# Side-chain preferences of a minibinder against a putative aldolase

A binder at this site has to cover nonpolar patches on a helix and neighboring strands while accommodating the charged side chains around them, which are costly to remove from water. The target is a putative 4-hydroxy-4-methyl-2-oxoglutarate aldolase from Nocardiopsaceae, and the binder is a helical minibinder of 94 residues. All structures and binding outcomes are computed, and none has been checked by experiment.

Target sequence: MGTAALARSGARALGTHLFPVWAGASFAGTALPVRCVPGDNLAIHVAVAQAQRGGVLVVDVAGDPEYGYVDEILAVAARMRGAAGMILDGCVRDVNAIARTGLPVVSAGVCVREAGHDAGGAVGREILMGGDPAPTRVRRGDWVVADDDGVVCLPRGQATSIVAGALEGVSRDQEVLDALSAGGSTLDLLDLDPSRVTGWEGSTTANERQGRGPVSRVN

Starting binder sequence: SNGLAKLKRMVYESYLRGSITKEEIYEMMRILRAFTAEEAKQFYEFLLVIKDLLYDALLKNPSDMARRAVLIVVDDLIETATEIIEDDERRRGN

Modelled complex:
């Protein structure tokens, strides 16, 4: 049950521009929202010092993403606190070093520019993160889940129902996959209307003239 | 009690298996909502242990999506058990 299944069941995407810093970085945990002053990471340092086991820092950089807000030192510190990961709508630096820590991090990119660390911000107050079509509210204790398909937020009061729906969806997807292995067609299995697409041959007679019908068998 | 033992077994088996079904989620919640405050207190202590074990397992394999589902549900069971305990404390004037 991945982020795609969670999103189908009601989890809200945090932005398509957010990507794992290293291949296979993934996690689930409870959000600790962080708001930085633009270009400054003092709030991230405070949040890491207060991080709880299994928590995920979710960082809003107030629309100024092109600084390395998180580096090797912060990644090590977060790992030592037992953080499950970080999500930031800003850049990181020290990508290879972060990967070596094993801390999963999702970011808006990579930037060599150092952030300051002497301004302010907020830790624990709700933030707004990307999303479709509008930014998603992230509150302390909401579940956040990340994998190669993206990052989603499950409001705490809805998390179990979203998970239950996602598990059902995965089971239904598995039934379709099994039927495909037995030679089924997605058009039939998903009850799709191919007549809406130019180039659909549309009839058994047309397919018979070509010497075969639609083929969905798996070798 | 019979309900407490059954629910602890269901949770422990989900932890060991590293997976959970929609049907198991609903049954766990149904059983828990029938608990007394004393049963909820005992279950809460058990759940804290399971949650730590799940964190350890997910630290070793963070991409285990089936175990993530178990962790999320265990956290909700903890929250629900806490509500039962707190409701009883309000009734008793604690």
């Amino acid at each position: 049950m991945g982020t795609a299944a969670l999103a189908r069941s009601g989890a809200r995407a945090l932005g398509t521009h957010l990507f794992p810093v290293w291949a296979g970085a993934s996690f689930a945990g409870t959000a600790l929202p962080v708001r930085c002053v633009p270009g400054d990471n003092l709030a991230i340092h405070v949040a890491v010092a207060q991080a709880q086991r299994g928590g995920v820092l979710v960082v809003d950089v107030a629309g100024d993403p092109e600084y390395g807000y998180v580096d090797e030192i912060l990644a090590v510190a977060a790992r030592m606190r037992g953080a499950a990961g970080m999500i930031l709508d800003g850049c990181v630096r020290d990508v290879n070093a972060i990967a070596r820590t094993g801390l999963p991090v999702v970011s808006a990119g990579v930037c060599v520019r150092e952030a300051g660390h002497d301004a302010g911000g907020a830790v624990g107050r709700e933030i707004l993160m990307g999303g479709d079509p509008a930014p998603t509210r992230v509150r302390r204790g909401d579940w956040v889940v990340a994998d190669d398909d993206g990052v989603v937020c499950l409001p705490r009061g809805q998390a179990t129902s979203i998970v239950a729906g996602a598990l059902e969806g995965v089971s239904r997807d598995q039934e379709v996959l099994d039927a495909l292995s037995a030679g089924g067609s997605t058009l039939d299995l998903l009850d799709l209307d191919p007549s809406r697409v130019t180039g659909w041959e549309g009839s058994t007679t047309a397919n018979e003239r070509q010497g075969r019908g639609p083929v969905s068998r798996v070798n | 009690s019979n309900g407490l033992a059954k629910l602890k077994r269901m949770v422990y088996e989900s932890y060991l298996r590293g997976s959970i079904t929609k049907e198991e989620i609903y049954e766990m919640m149904r059983i828990l909502r029938a608990f007394t405050a004393e049963e909820a207190k005992q279950f809460y202590e058990f759940l804290l242990v399971i949650k730590d074990l799940l964190y350890d397992a997910l630290l070793k394999n963070p991409s285990d999506m089936a175990r993530r589902a178990v962790l999320i549900v265990v956290d909700d069971l903890i929250e629900t058990a806490t509500e039962i305990i707190e409701d009883d404390e309000r009734r008793r004037g604690n």

Each design makes one mutation in the incumbent, the best binder so far, and is compared with it. Mutations always refer to the binder.

## The target's arginines and the acids facing them

For E79→D, predicted binding improves relative to the starting binder. On binder helix 4, E79 only grazes target R156, whereas aspartate forms a salt bridge with it. The charge is unchanged, so the shorter side chain probably positions the carboxylate better. This design becomes the incumbent.

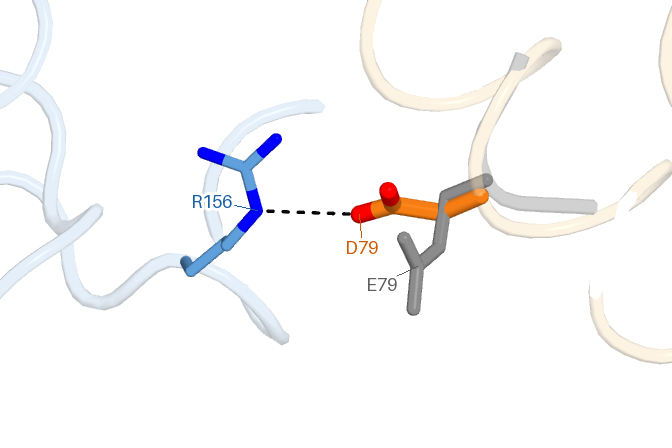
E79→D beside target R156, with the old side chain in gray, the new one in orange and target residues in blue. Here and below, any dashes link polar atoms that lie close in one sampled model; the text follows the consensus of the predictions, so the two can differ.

The computed result for D52→E is essentially unaltered binding. In the incumbent, D52 on helix 3 makes only marginal contact with target R53, and the longer glutamate forms a salt bridge to it. The cost of ordering a more flexible side chain may offset that gain, as may binder R68's loss of contact with target V145 and A146. D52 stays.

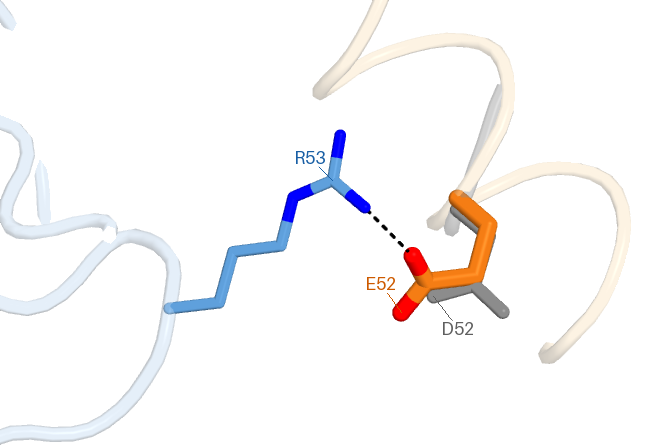
D52→E beside target R53.

In the modelled complex, the D75→E variant binds far less favorably than the incumbent. Either acid at this helix 4 position lies against target W143 and forms a salt bridge with target R156, so the contacts do not explain the loss. D75 is retained.

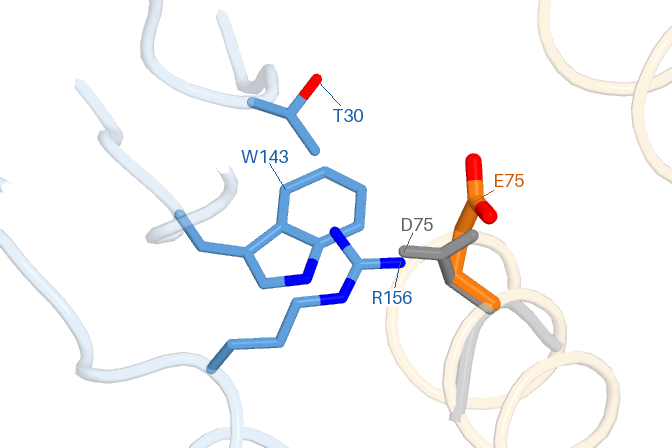
D75→E with target T30, W143 and R156.

## The target helix and adjacent strands

Predicted affinity decreases sharply following I25→A. I25, on binder helix 2, rests against A164 in the target helix, while alanine keeps no stable contact. Because the target residue is so small, the binder probably has to supply the bulk that closes the gap. The mutation is dropped.

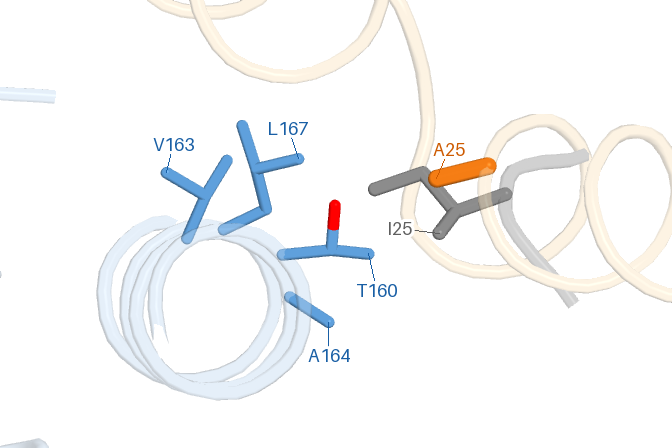
I25→A facing target T160, V163, A164 and L167.

Modelled engagement of the target by the T21→W variant is about unchanged. The threonine, in a binder loop, skims target L167, and tryptophan merely skims target L167 and S171, while binder R68 loses its packing against target V145. The large ring apparently finds little surface to bury, and T21 is kept.

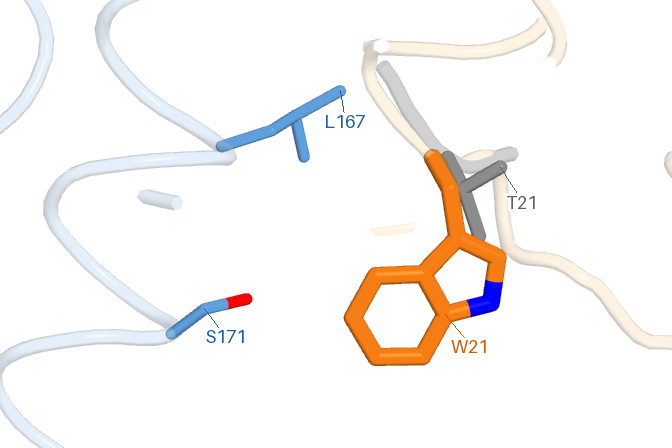
T21→W near target L167 and S171.

Judged against the incumbent, D75→Q confers no appreciable change in predicted binding. Glutamine gives up the salt bridge but packs against both target W143 and R156. A negative charge therefore seems dispensable here. Since glutamine is about as long as glutamate, the penalty for D75→E may come from holding a charge at that longer reach. The incumbent keeps D75.

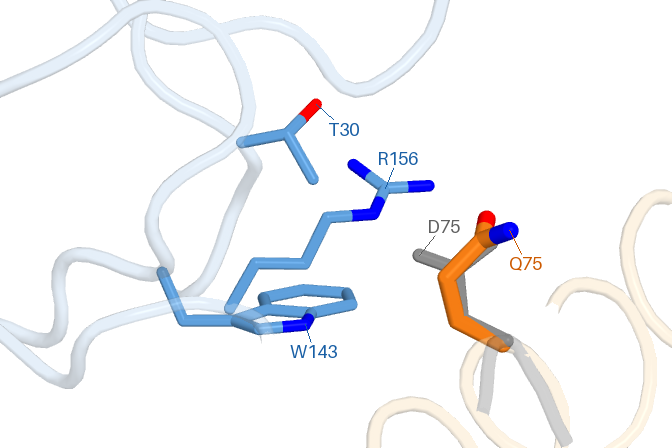
D75→Q with target T30, W143 and R156.

With I25→Q, predicted binding deteriorates greatly. Isoleucine packs against target A164, but the variant cannot be placed reliably on the target, so its contacts are unknown. Taken with the alanine result, this suggests that the position needs nonpolar character as well as size. I25 stays.

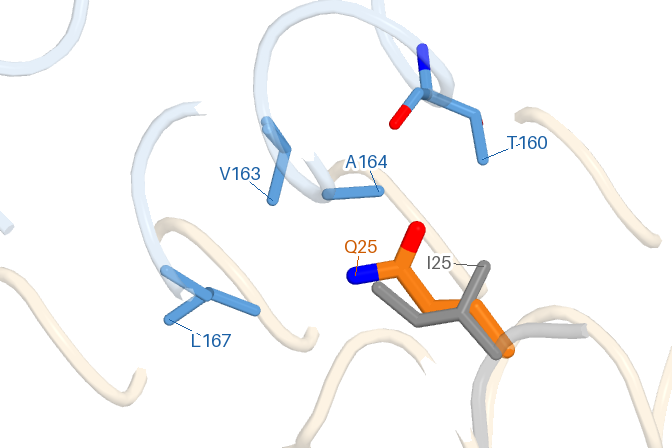
I25→Q, laid onto the earlier design's pose, with target T160, V163, A164 and L167.

Much weaker binding is computed for V73→K. The valine, on helix 4, has only slight contact with target T160, and the lysine variant yields no dependable bound arrangement. One possibility is that valine supports the binder's own packing, which a charged side chain would disturb. The mutation is not carried forward.

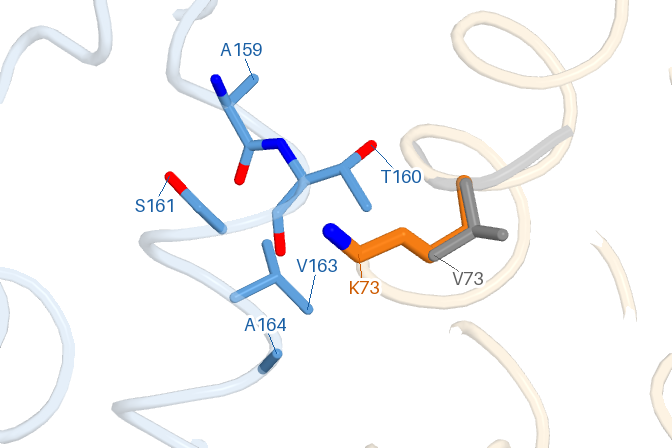
V73→K, laid onto the earlier design's pose, with target A159, T160, S161, V163 and A164.

In the predicted complex, the I20→H variant binds much less favorably than the incumbent. Both residues at this loop position only brush target L167, and binder P62 even gains a backbone hydrogen bond to target S26. These contacts leave the decline unexplained, and I20 is retained.

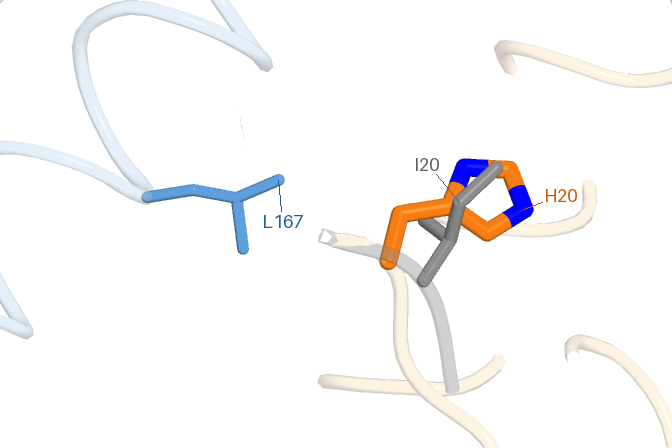
I20→H near target L167.

## The target's loops and N-terminus

Following Y55→I, predicted affinity increases over that of the incumbent. On helix 3, tyrosine lies against target R53 and G54, whereas isoleucine keeps only the R53 contact. Elsewhere, binder L59 now packs against target A84 and binder A69 against target M1, although binder R68 loses its hydrogen bond to the backbone of target A146. Removing the bulky ring may let the neighboring surfaces settle together. This design, which also carries D79, becomes the incumbent.

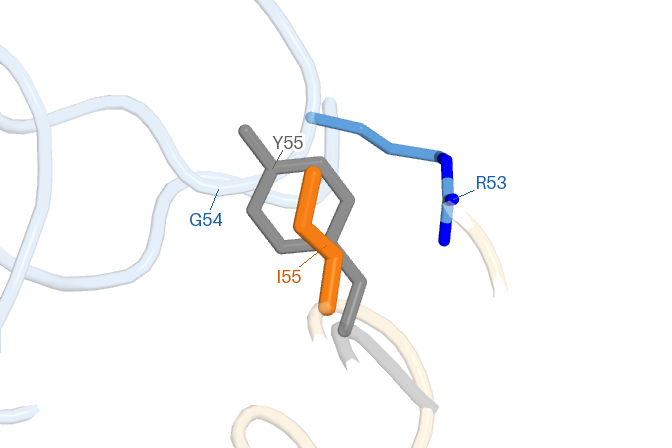
Y55→I beside target R53 and G54.

Predicted engagement of the target wanes with P62→L. The proline, in a binder loop, lightly touches target S26 and F27, while leucine packs against target A84 and P104. Binder R68 gains packing against target S26, but binder M65 loses it against target M1. Proline's rigid backbone may be worth more to this loop than the added nonpolar contact. P62 stays.

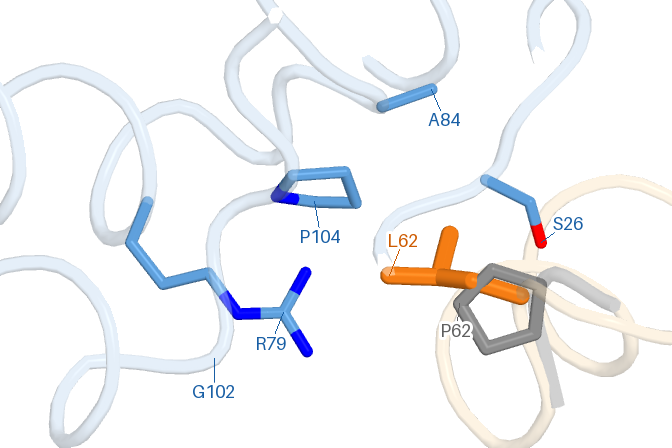
P62→L among target S26, R79, A84, G102 and P104.

Compared with the incumbent, M65→L brings no real change in computed binding. On helix 4, methionine contacts target M1, G2 and D147. Leucine reaches only M1, and binder A69 loses its own contact with that residue. The lost contacts appear to contribute little, and the incumbent stands.

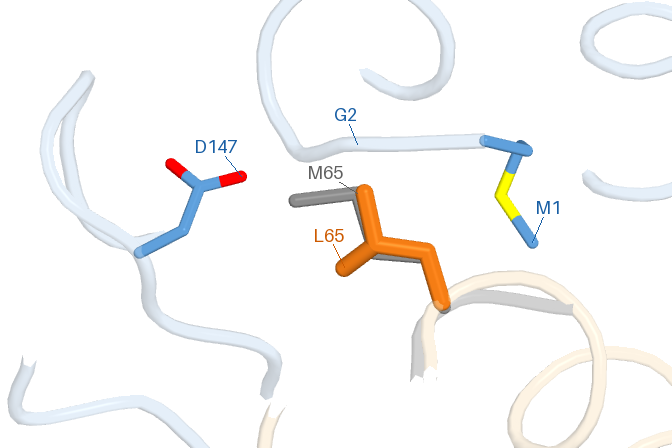
M65→L with target M1, G2 and D147.

For M65→A, predicted binding persists at about the incumbent's level. Alanine reduces methionine's packing to a glancing contact with target M1, which again suggests that bulk against the target's N-terminus matters little. With no gain, M65 remains.

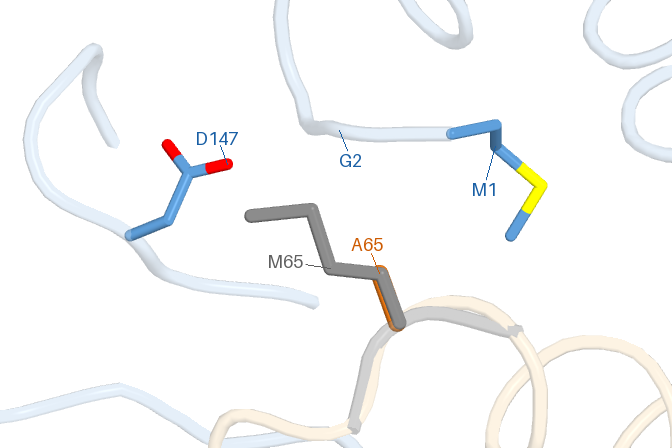
M65→A with target M1, G2 and D147.

The computed outcome of M65→K is far weaker binding. No trustworthy placement emerges, so lysine's contacts cannot be compared with methionine's. As both leucine and alanine are tolerated, the charge is a likelier cause than lost packing, even with the acidic target D147 nearby. The mutation is discarded.

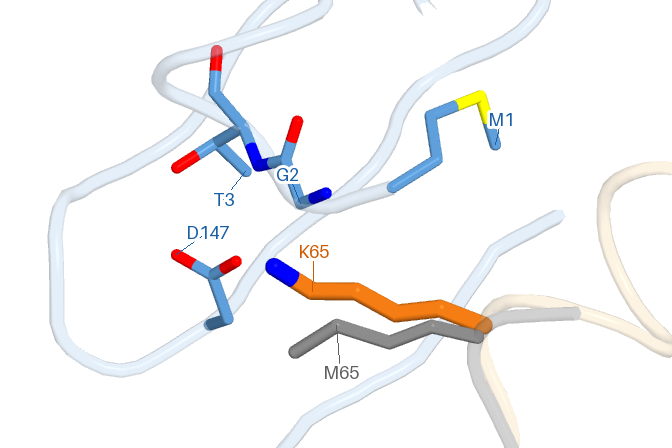
M65→K, laid onto the earlier design's pose, with target M1, G2, T3 and D147.

## The interface rim and the strand surface

As modelled, the I20→T variant binds about as favorably as the incumbent. Threonine, like isoleucine, only grazes target L167, while binder A69 gains packing against that residue. Both side chains branch at the β-carbon and histidine does not, so shape may matter more than polarity in this loop. I20 is kept.

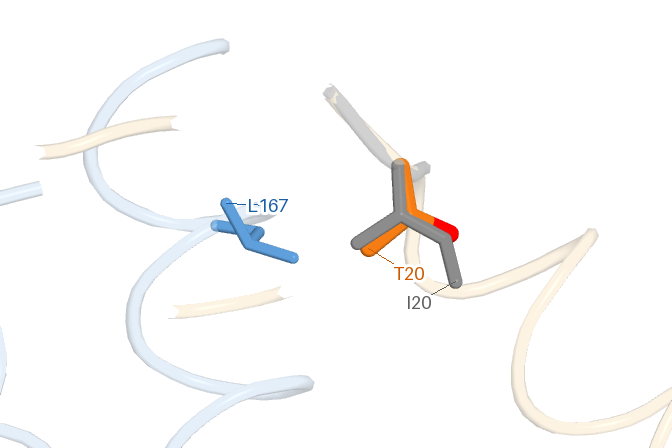
I20→T near target L167.

Predicted affinity is maintained following D56→E. On helix 3, aspartate forms a salt bridge with target R53, which glutamate scarcely contacts. The bridge seems to add little, perhaps because binder D52 offers the same arginine another acid. D56 stays.

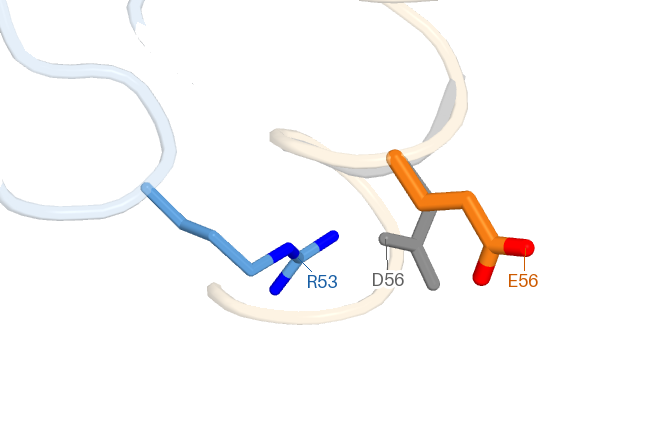
D56→E beside target R53.

Computed engagement by the A57→E variant remains about the same. Neither residue at this helix 3 position makes lasting contact with the target, so the added charge probably stays in water. The incumbent is unchanged.

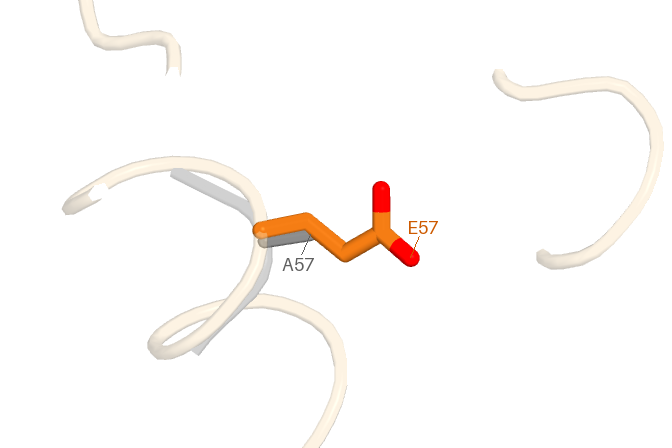
A57→E, with no target residue close enough to be drawn.

Judged against the incumbent, R68→A confers improved predicted binding. The arginine, on helix 4, hydrogen-bonds to target S26 and packs against target F27, A28 and V145, whereas alanine just reaches A28. Binder M65 now lies against target F27 and V145 and leaves target G2. A plausible reading is that methionine covers this nonpolar strand surface without the cost of partly burying a charge. The mutation is carried forward.

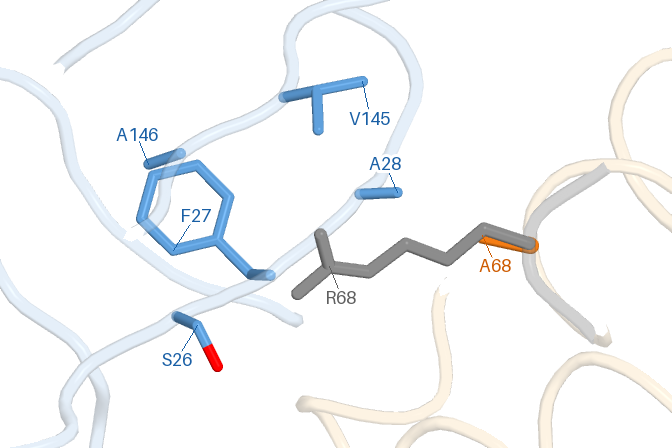
R68→A with target S26, F27, A28, V145 and A146.

## The assembled interface

The best design combines E79→D, Y55→I and R68→A. It ranks far above the starting binder in predicted binding, and its interface is modelled with confidence.

Final binder sequence: SNGLAKLKRMVYESYLRGSITKEEIYEMMRILRAFTAEEAKQFYEFLLVIKDLLIDALLKNPSDMARAAVLIVVDDLIDTATEIIEDDERRRGN

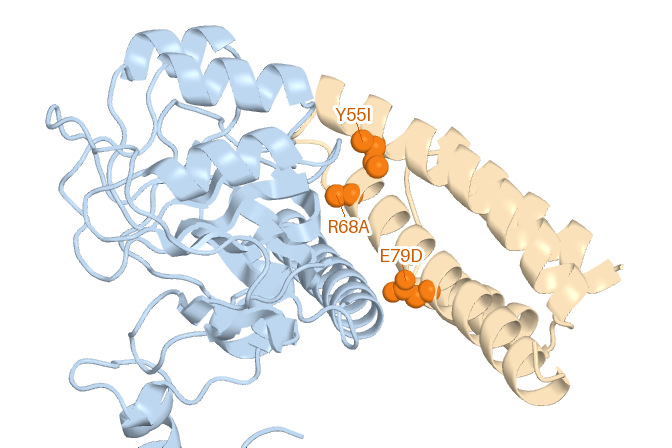
The whole final complex, with the target in pale blue, the binder in pale orange and the side chains that differ from the start as orange spheres.

The predictions favor a nonpolar center bordered by charged and polar contacts. On binder helix 4, L71 and I72 cover target W143, I72 also meets target A159 and V163, and D76 hydrogen-bonds to target T160. On helix 2, binder K22 pairs with target E168 and binder Y26 lies against target A164, while L59 on helix 3 covers target G82 and A84. None of these positions is varied, so their roles rest on the modelled structure alone.

Among the binder positions that are varied, the predictions favor a bulky nonpolar residue at 25, opposite target A164, and aspartate over glutamate at 79, opposite target R156. They prefer isoleucine to tyrosine at 55, and alanine to arginine at 68, which leaves target F27 and V145 to binder M65. The tolerance of leucine and alanine at 65 is seen only with R68 present and may not extend to this arrangement. Position 75 accepts aspartate or glutamine, and either acid serves at 52 or 56, near target R53.

The predictions disfavor lysine at 65 or 73, alanine or glutamine at 25, glutamate at 75, histidine at 20 and leucine in place of P62. Across the series, a side chain's fit to its surroundings appears to matter more than how many contacts it makes.